# Design review: a minibinder against a YlxR domain-containing protein

The target was a YlxR domain-containing protein from Bacillota.

Target sequence: MKKVPLRKCIVTGEQHPKGEMLRVVLTPEDTIEIDPSGRKNGRGAYLYVTEETIEKAQKSRALERALKTKVPVEIYEELKNYVR

Starting binder sequence: GKIYIDEDFDEYDFNFTDKNGNKWDASLSPSEEGEGYLMLFIQNKKTKKRYSAIVRASEDGIDFKLIRVIRKESEEVKKLFLEAIEKLKKLARQ

A model of the two together, with the target as the first chain:
Amino acid sequence: MKKVPLRKCIVTGEQHPKGEMLRVVLTPEDTIEIDPSGRKNGRGAYLYVTEETIEKAQKSRALERALKTKVPVEIYEELKNYVR
Amino acid sequence: GKIYIDEDFDEYDFNFTDKNGNKWDASLSPSEEGEGYLMLFIQNKKTKKRYSAIVRASEDGIDFKLIRVIRKESEEVKKLFLEAIEKLKKLARQ
């Protein structure tokens, strides 16, 4: 039986199946990118994307802490396109 | 303990101090290079300078080999990654 990989949401601390999560990555080129594939090179963080978790991530600077770098405001706007 | 590089592997964080006493944050994560390859990220805690490299892990997860530095390659940066890899090997073999 094939087990389902889990990832922890940086905002809620709850684990979800990897396929239900969105990875945000700090790339080797020093850019912040949204990585739907989960395979892009870089330091990553996972978010279970809802309007609420995006707002909480921005207010709490959760991505900045997880990636240990500044995150452009444009990333938070772009995340809204992934809300299910 | 061993670092299990399987489909559940997400990220393995550690730190090291280089030969000059500088402290670095490091992380090991999946690589788009594919099977057996990992991305090793290091960042100087003081200056925030960052470097990335591709490493290859052994099947048993206790040995790691520097394959290449991604961007900004120099002898100094290669030495930093070799130092980071030595720390990683010690952690994996505990």
């Amino acid at each position: 039986m094939k087990k389902v990989p889990l990832r922890k949401c940086i905002v809620t601390g709850e684990q979800h199946p990897k396929g239900e999560m969105l990875r945000v990555v700090l790339t080797p080129e020093d850019t912040i990118e949204i990585d739907p594939s989960g395979r892009k090179n870089g330091r990553g963080a996972y978010l279970y994307v809802t309007e609420e978790t995006i707002e909480k991530a921005q207010k709490s600077r959760a991505l900045e802490r997880a990636l240990k770098t500044k995150v452009p405001v444009e990333i938070y706007e772009e995340l809204k396109n992934y809300v299910r | 303990g061993k670092i299990y590089i399987d489909e559940d592997f997400d990220e393995y964080d550690f730190n090291f101090t280089d030969k000059n006493g500088n402290k670095w944050d490091a992380s090991l994560s999946p690589s788009e290079e594919g099977e057996g390859y990992l991305m090793l990220f290091i960042q100087n805690k003081k200056t925030k300078k960052r470097y990335s490299a591709i490493v290859r892990a052994s099947e048993d997860g206790i040995d790691f080999k520097l394959i290449r530095v991604i961007r900004k390659e120099s002898e100094e940066v290669k030495k930093l990654f070799l130092e980071a890899i030595e720390k990683l090997k010690k952690l994996a073999r505990q």

All structures here were predicted, and every verdict on binding was computed from those models rather than measured.

## E11M

The binder's loop residue Glu11 formed a salt bridge with target Arg43. For the E11M variant, the predicted strength of binding persisted. Met11 lay against Arg43 instead, so nonpolar contact may have made up for the lost charge pair. The starting design remained the running best.

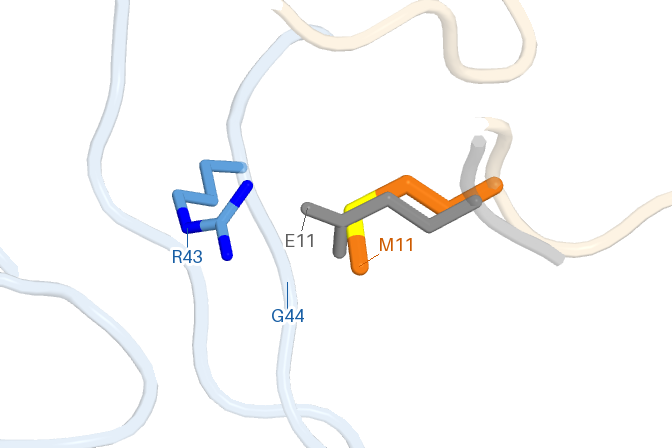
E11M beside target Arg43 and Gly44, with the old side chain gray, the new one orange and target residues blue. Throughout, dashed lines are the polar contacts of just the one model drawn; a bond that most other predictions lack is treated as absent in the text.

## S29F/R50K

Binder Ser29 hydrogen-bonded to the backbone of target Gly42, while binder Arg50 touched target Leu26, paired with Asp30 and hydrogen-bonded to Thr69. Swapped into the running best, S29F/R50K did not appreciably alter predicted binding and was not kept. Phe29 rested on target Gly42 and Arg43, and Lys50 retained only the salt bridge. The binder shifted, and new salt bridges to target Lys68 perhaps offset contacts lost at Arg7 and Asn41.

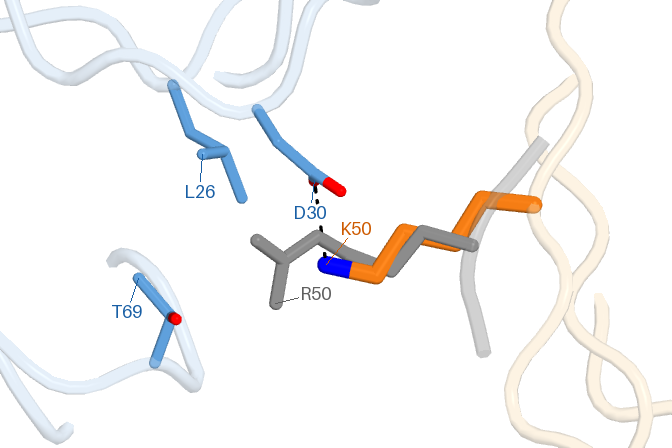
R50K with target Leu26, Asp30 and Thr69.

## I70M

Ile70, in a binder loop, leaned on target Pro28. Once I70M was introduced, the modelled binder became neither tighter nor weaker. Met70 only grazed target Asn41, and binder Glu11 lost its salt bridge, suggesting that neither original contact was essential. Ile70 stayed.

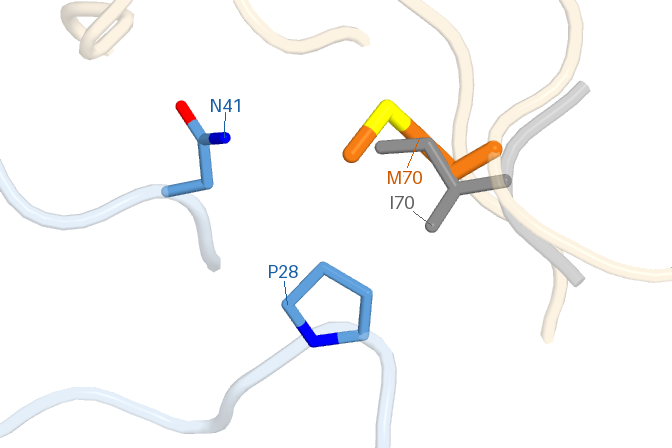
I70M with target Pro28 and Asn41.

## F41D/I54Q

Phe41, on the binder's third strand, packed against target Leu26 and Arg43, while Ile54, on its fourth, brushed target Asn41. Compared with the running best, the F41D/I54Q variant was predicted to bind more weakly and was dropped. It could not be placed reliably on the target, so its contacts were unknown. Replacing nonpolar strand residues with polar ones may have harmed the interface or the fold, but neither swap could be singled out.

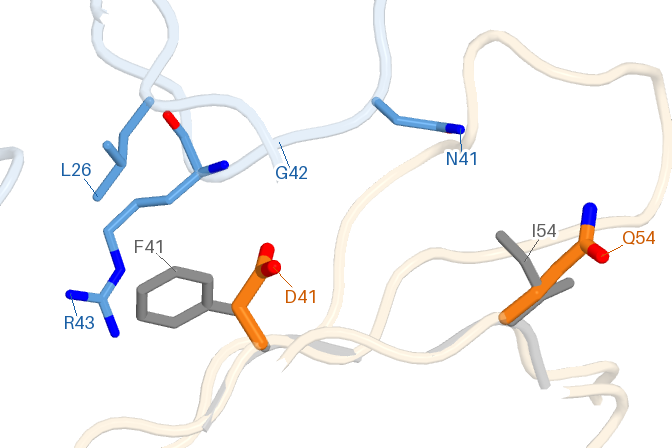
F41D/I54Q laid onto the earlier design's pose, with target Leu26, Asn41, Gly42 and Arg43.

## F41W

Binder Phe41, lying against target Leu26 and Arg43, was next changed alone. The predicted effect of F41W on affinity was strongly beneficial. Trp41 kept both contacts and also reached target Lys68, while binder Glu11 gained a hydrogen bond to the backbone of target Gly44. The larger ring probably covered more of the surface formed by leucine and the hydrocarbon stems of arginine and lysine. This variant became the running best.

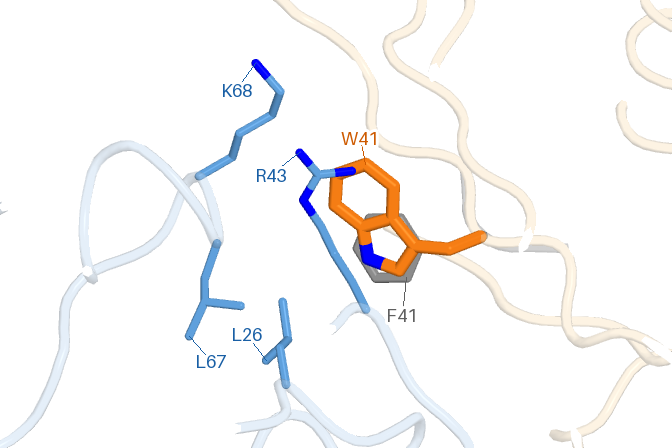
F41W with target Leu26, Arg43, Leu67 and Lys68.

## D25W/R71N

Asp25, on the binder's second strand, touched target Lys68. The binder's loop residue Arg71 hydrogen-bonded to the backbone of target Pro28, lay along Glu29 and paired with Asp30. Against the running best, D25W/R71N lost on predicted affinity and was set aside. Trp25 still touched Lys68, but Asn71 hardly reached Pro28 and Glu29. Losing a long, positive side chain beside these acidic residues was a plausible cause, though the swaps were not separated.

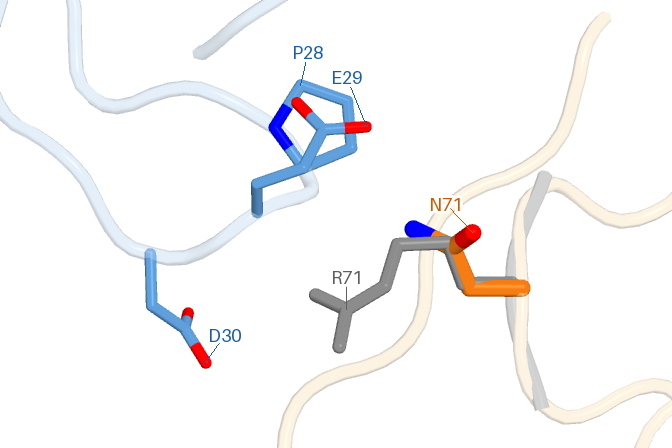
R71N with target Pro28, Glu29 and Asp30.

## D8V/F9Q

In a binder loop, Asp8 skimmed target Pro5, Leu6 and Arg7, and the Phe9 backbone hydrogen-bonded to that arginine. For the D8V/F9Q variant, computed binding strength held about steady. Val8 touched target Lys3 and made its own backbone bond to Arg7, which Gln9 scarcely contacted. The loop seemed able to trade one backbone bond for another. Neither swap was kept.

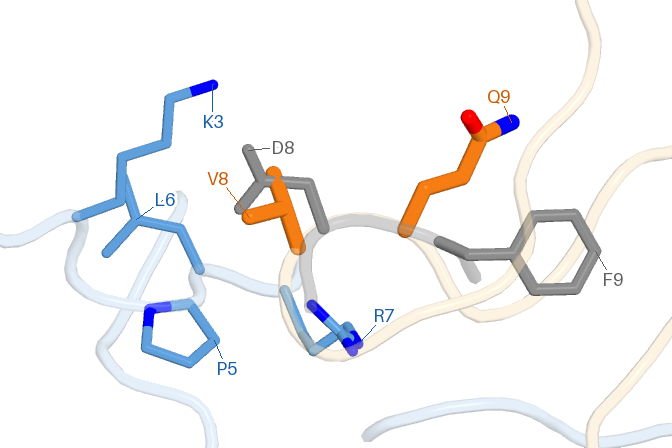
D8V/F9Q with target Lys3, Pro5, Leu6 and Arg7.

## E32Y

The binder's loop residue Glu32 touched target Lys40 and Asn41 and shared hydrogen bonds involving backbone atoms with Arg39 and Asn41. Swapped into the running best, E32Y boosted predicted binding. Tyr32 instead lay against target Arg39 and hydrogen-bonded to Lys18, while binder Asp8 gained a bond to the backbone of target Leu6. Tyrosine likely suited this basic patch by offering both a flat ring and a polar tip. The swap was carried forward.

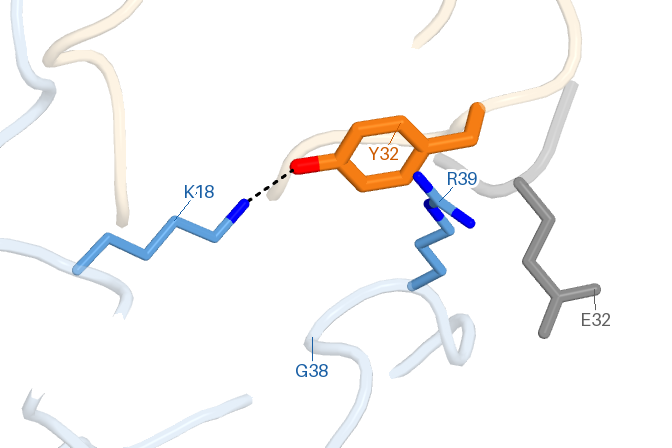
E32Y with target Lys18, Gly38 and Arg39, the old binder laid onto the new pose.

## S29Q

Ser29, on the binder's second strand, hydrogen-bonded to the backbone of target Gly42. Once S29Q was introduced, the design became a much weaker binder in the model. Gln29 touched target Arg43 and bonded to its backbone, while binder Glu7, Asp8 and Asp10 lost contacts with target Arg7, Leu6 and Tyr46. Glutamine may have unsettled the binder's seating. Size alone was an incomplete explanation, since phenylalanine had been tolerated alongside R50K in a shifted pose. Ser29 stayed.

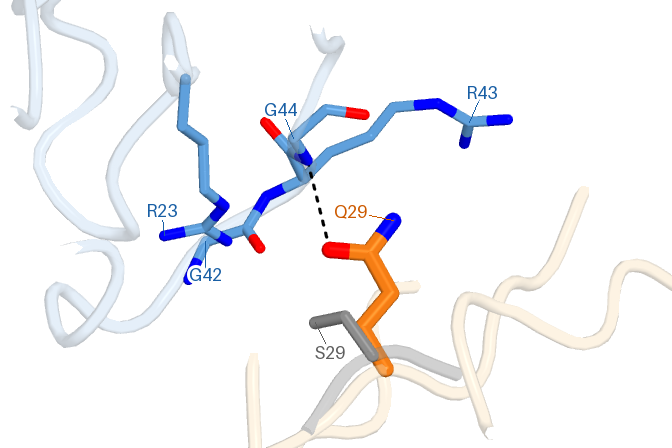
S29Q with target Arg23, Gly42, Arg43 and Gly44.

## W41M

Binder Trp41 spanned target Leu26, Arg43 and Lys68. Set against the running best, the W41M variant was predicted to bind more weakly. Met41 kept the first two contacts but missed Lys68, and losses elsewhere included the salt bridge from binder Asp13 to target Arg43. A slim, flexible chain apparently could not replace the broad ring, which was retained.

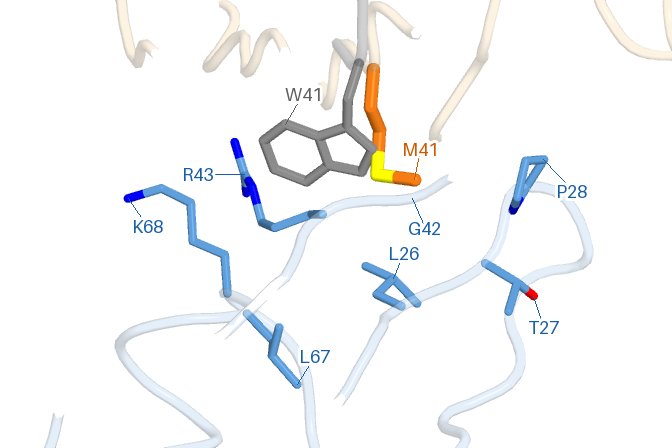
W41M with target residues including Leu26, Arg43 and Lys68.

## S52M

Ser52, on the binder's fourth strand, sat against target Pro28. The expected effect of S52M on affinity was severely detrimental. Met52 touched target Leu26, Pro28 and Asp30, and binder Ser29 and Pro30 gained contacts around target Gly42. However, binder Glu7, Asp8 and Asp10 each lost a contact. Extra bulk may have tilted the binder, adding local packing at that loop's expense. The swap was discarded.

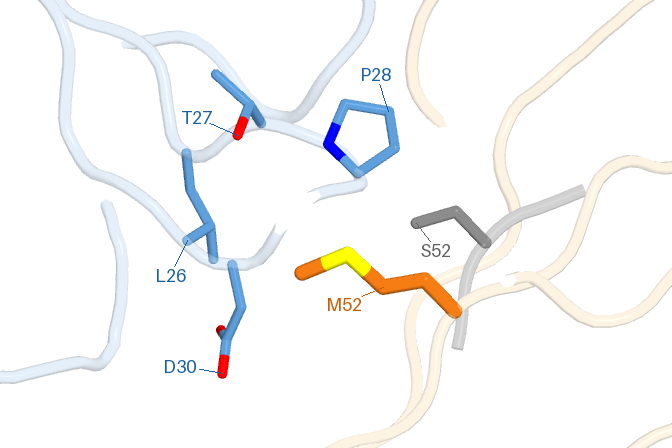
S52M with target Leu26, Thr27, Pro28 and Asp30.

## W41I

This swap again replaced binder Trp41, the ring covering target Leu26, Arg43 and Lys68. Against the running best, W41I lost heavily on predicted affinity. Ile41 reached only Arg43, and contacts with target Gly44 and Tyr46 disappeared. The branched side chain was probably too short to span the patch, and new salt bridges from binder Glu11 and Asp13 did not compensate. Trp41 stayed.

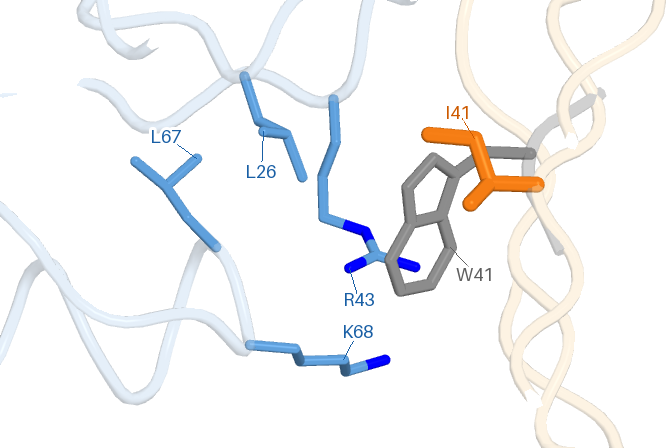
W41I with target Leu26, Arg43, Leu67 and Lys68.

## S27T/R71K

Ser27, on the binder's second strand, hydrogen-bonded to target Arg43, while binder Arg71 bonded to the backbone of target Pro28 and touched Glu29. For the S27T/R71K variant, predicted binding strength shrank sharply. Thr27 kept its bond, but Lys71 made only glancing contact, and contacts with target Leu6, Gly44 and Tyr46 were lost. Positive charge alone may not have replaced arginine's reach and hydrogen bonding, although threonine's added methyl could also have mattered. Both swaps were dropped.

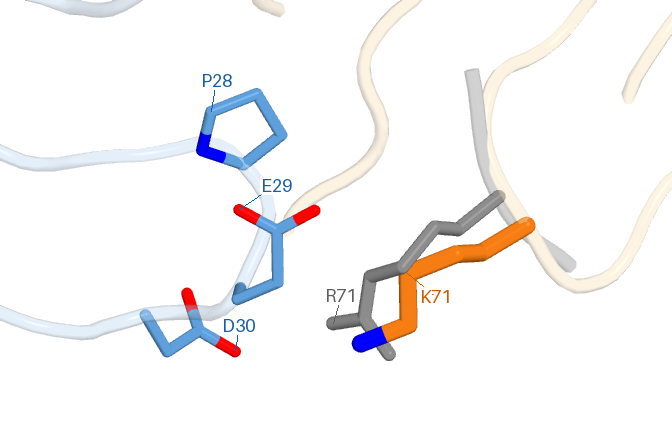
R71K with target Pro28, Glu29 and Asp30.

## M39F

Met39, on the binder's third strand, lay over target Asn41 and Gly42. Introduced into the running best, M39F strengthened modelled binding. Phe39 kept those contacts and added target Pro28, against which binder Ser52 no longer packed. Aromatic rings often sit well on proline and on the exposed backbone at glycine, which may explain the gain. This variant became the running best.

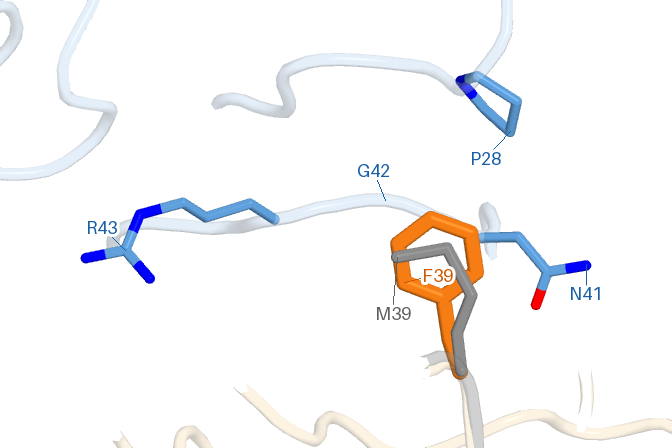
M39F with target Pro28, Asn41, Gly42 and Arg43.

## D10P/F39Y

The binder's loop residue Asp10 formed a salt bridge with target Arg7 and touched Tyr46, while binder Phe39 covered target Pro28, Asn41 and Gly42. With D10P/F39Y introduced, the binder was predicted to become far weaker, and the pair was rejected. Tyr39 kept the same partners, but Pro10 only brushed Arg7, and binder Asp8 lost its links to target Lys3 and Leu6. The contacts pointed toward proline, which removes a charge and constrains the backbone, but a cost from the tyrosine hydroxyl could not be excluded.

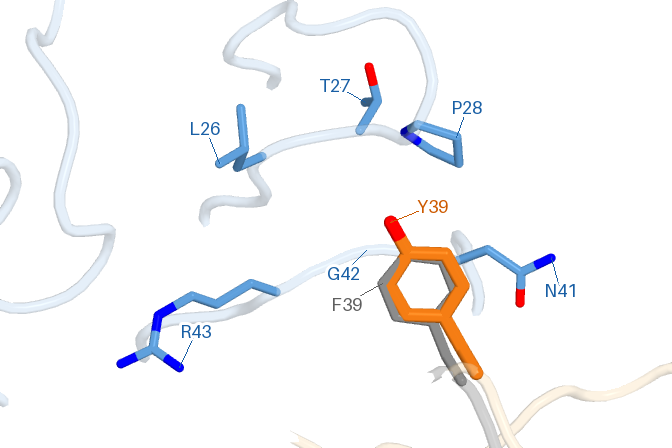
F39Y with target residues including Pro28, Asn41 and Gly42.

## D13E

Asp13, on the binder's first strand, formed a salt bridge with target Arg43. The D13E variant and the running best were predicted to bind about equally. Glu13 made the same bridge, suggesting that the flexible arginine accommodated either length of acid. The running best was unchanged.

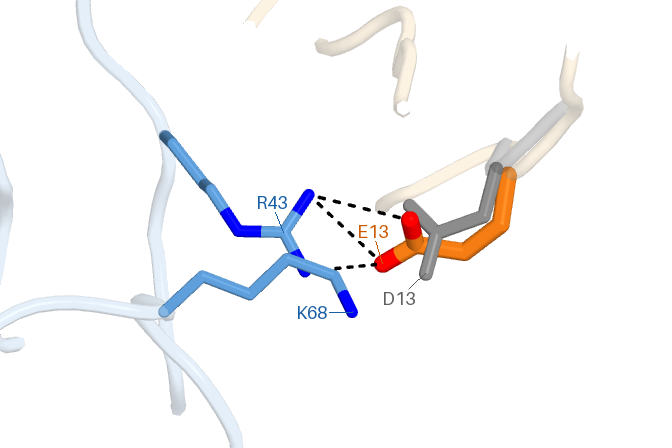
D13E with target Arg43 and Lys68.

## D8Q/S52F

Binder Asp8 paired with target Lys3 and bonded to the Leu6 backbone, while binder Ser52 now only grazed target Pro28. The computed effect of D8Q/S52F on affinity was detrimental. Gln8 lost the salt bridge but touched target Pro5 and bonded to the backbones of Val4 and Leu6. Phe52 met target Thr27, Pro28 and Asp30, and binder Arg71 regained its bridge to Asp30. Bulk at position 52 was again suspect, though the lost charge could have contributed. Neither swap was kept.

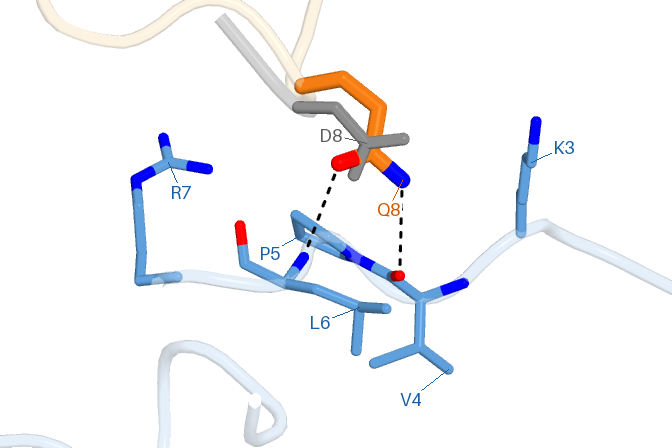
D8Q with target Lys3, Val4, Pro5, Leu6 and Arg7.

## E11Q/D13E

Binder Glu11 touched target Gly44 and hydrogen-bonded to its backbone, while binder Asp13 paired with target Arg43. Against the running best, E11Q/D13E won on predicted affinity and was adopted. Gln11 kept the hydrogen bond and Glu13 the salt bridge, so no new contact explained the gain. Because D13E alone had made little difference, E11Q appeared responsible, either by itself or in combination with the longer acid.

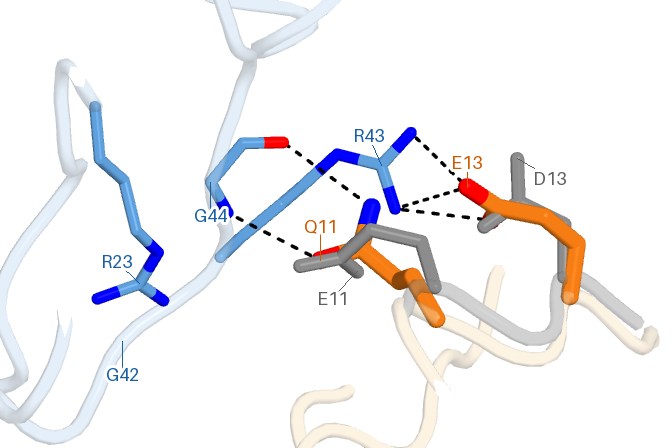
E11Q/D13E with target Arg23, Gly42, Arg43 and Gly44.

## The final design: E11Q/D13E/E32Y/M39F/F41W

This was the best design overall, with a confidently modelled interface and predicted binding far stronger than at the start.

Final binder sequence: GKIYIDEDFDQYEFNFTDKNGNKWDASLSPSYEGEGYLFLWIQNKKTKKRYSAIVRASEDGIDFKLIRVIRKESEEVKKLFLEAIEKLKKLARQ

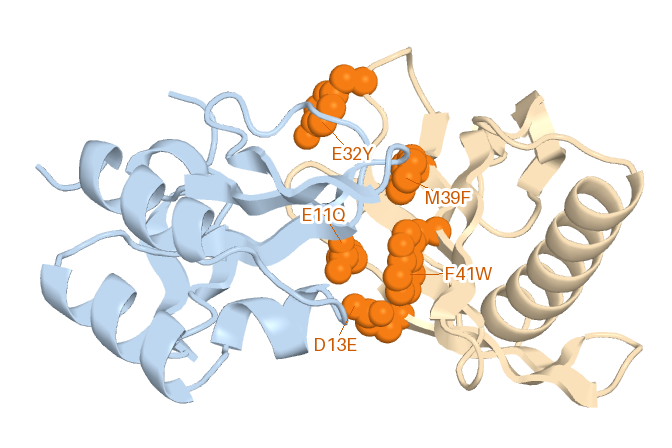
The final complex, with the target pale blue, the binder pale orange and side chains that differ from the start as orange spheres.

## What this target wants from a binder

The predictions favored aromatic side chains at three binder positions. Tryptophan at 41 gave the largest gain, spanning target Leu26, Arg43 and Lys68, and every smaller residue tried there did worse. Phenylalanine at 39 covered target Pro28, Asn41 and Gly42, and tyrosine at 32 engaged target Lys18 and Arg39.

Around these rings, the favored design placed polar partners: Asp10 for target Arg7, an acid at 13 and Ser27 for target Arg43, and Asp25 for target Lys68. Binder Gln11 and Ser29 bonded to the target backbone at Gly44 and Gly42, while binder Arg50 and Arg71 met the target's stretch from Pro28 to Asp30. Support for binder positions 10, 25, 27 and 71 came only from paired swaps, and positions 8, 9, 50 and 70 tolerated some change.

The predictions argued against shrinking binder position 41, enlarging 52 or putting glutamine at 29, and less certainly against proline at 10 or replacing Arg71. Several of the largest predicted losses also cost contacts in the binder loop around Asp10, so a gain beside a swap was no guarantee of a better interface overall.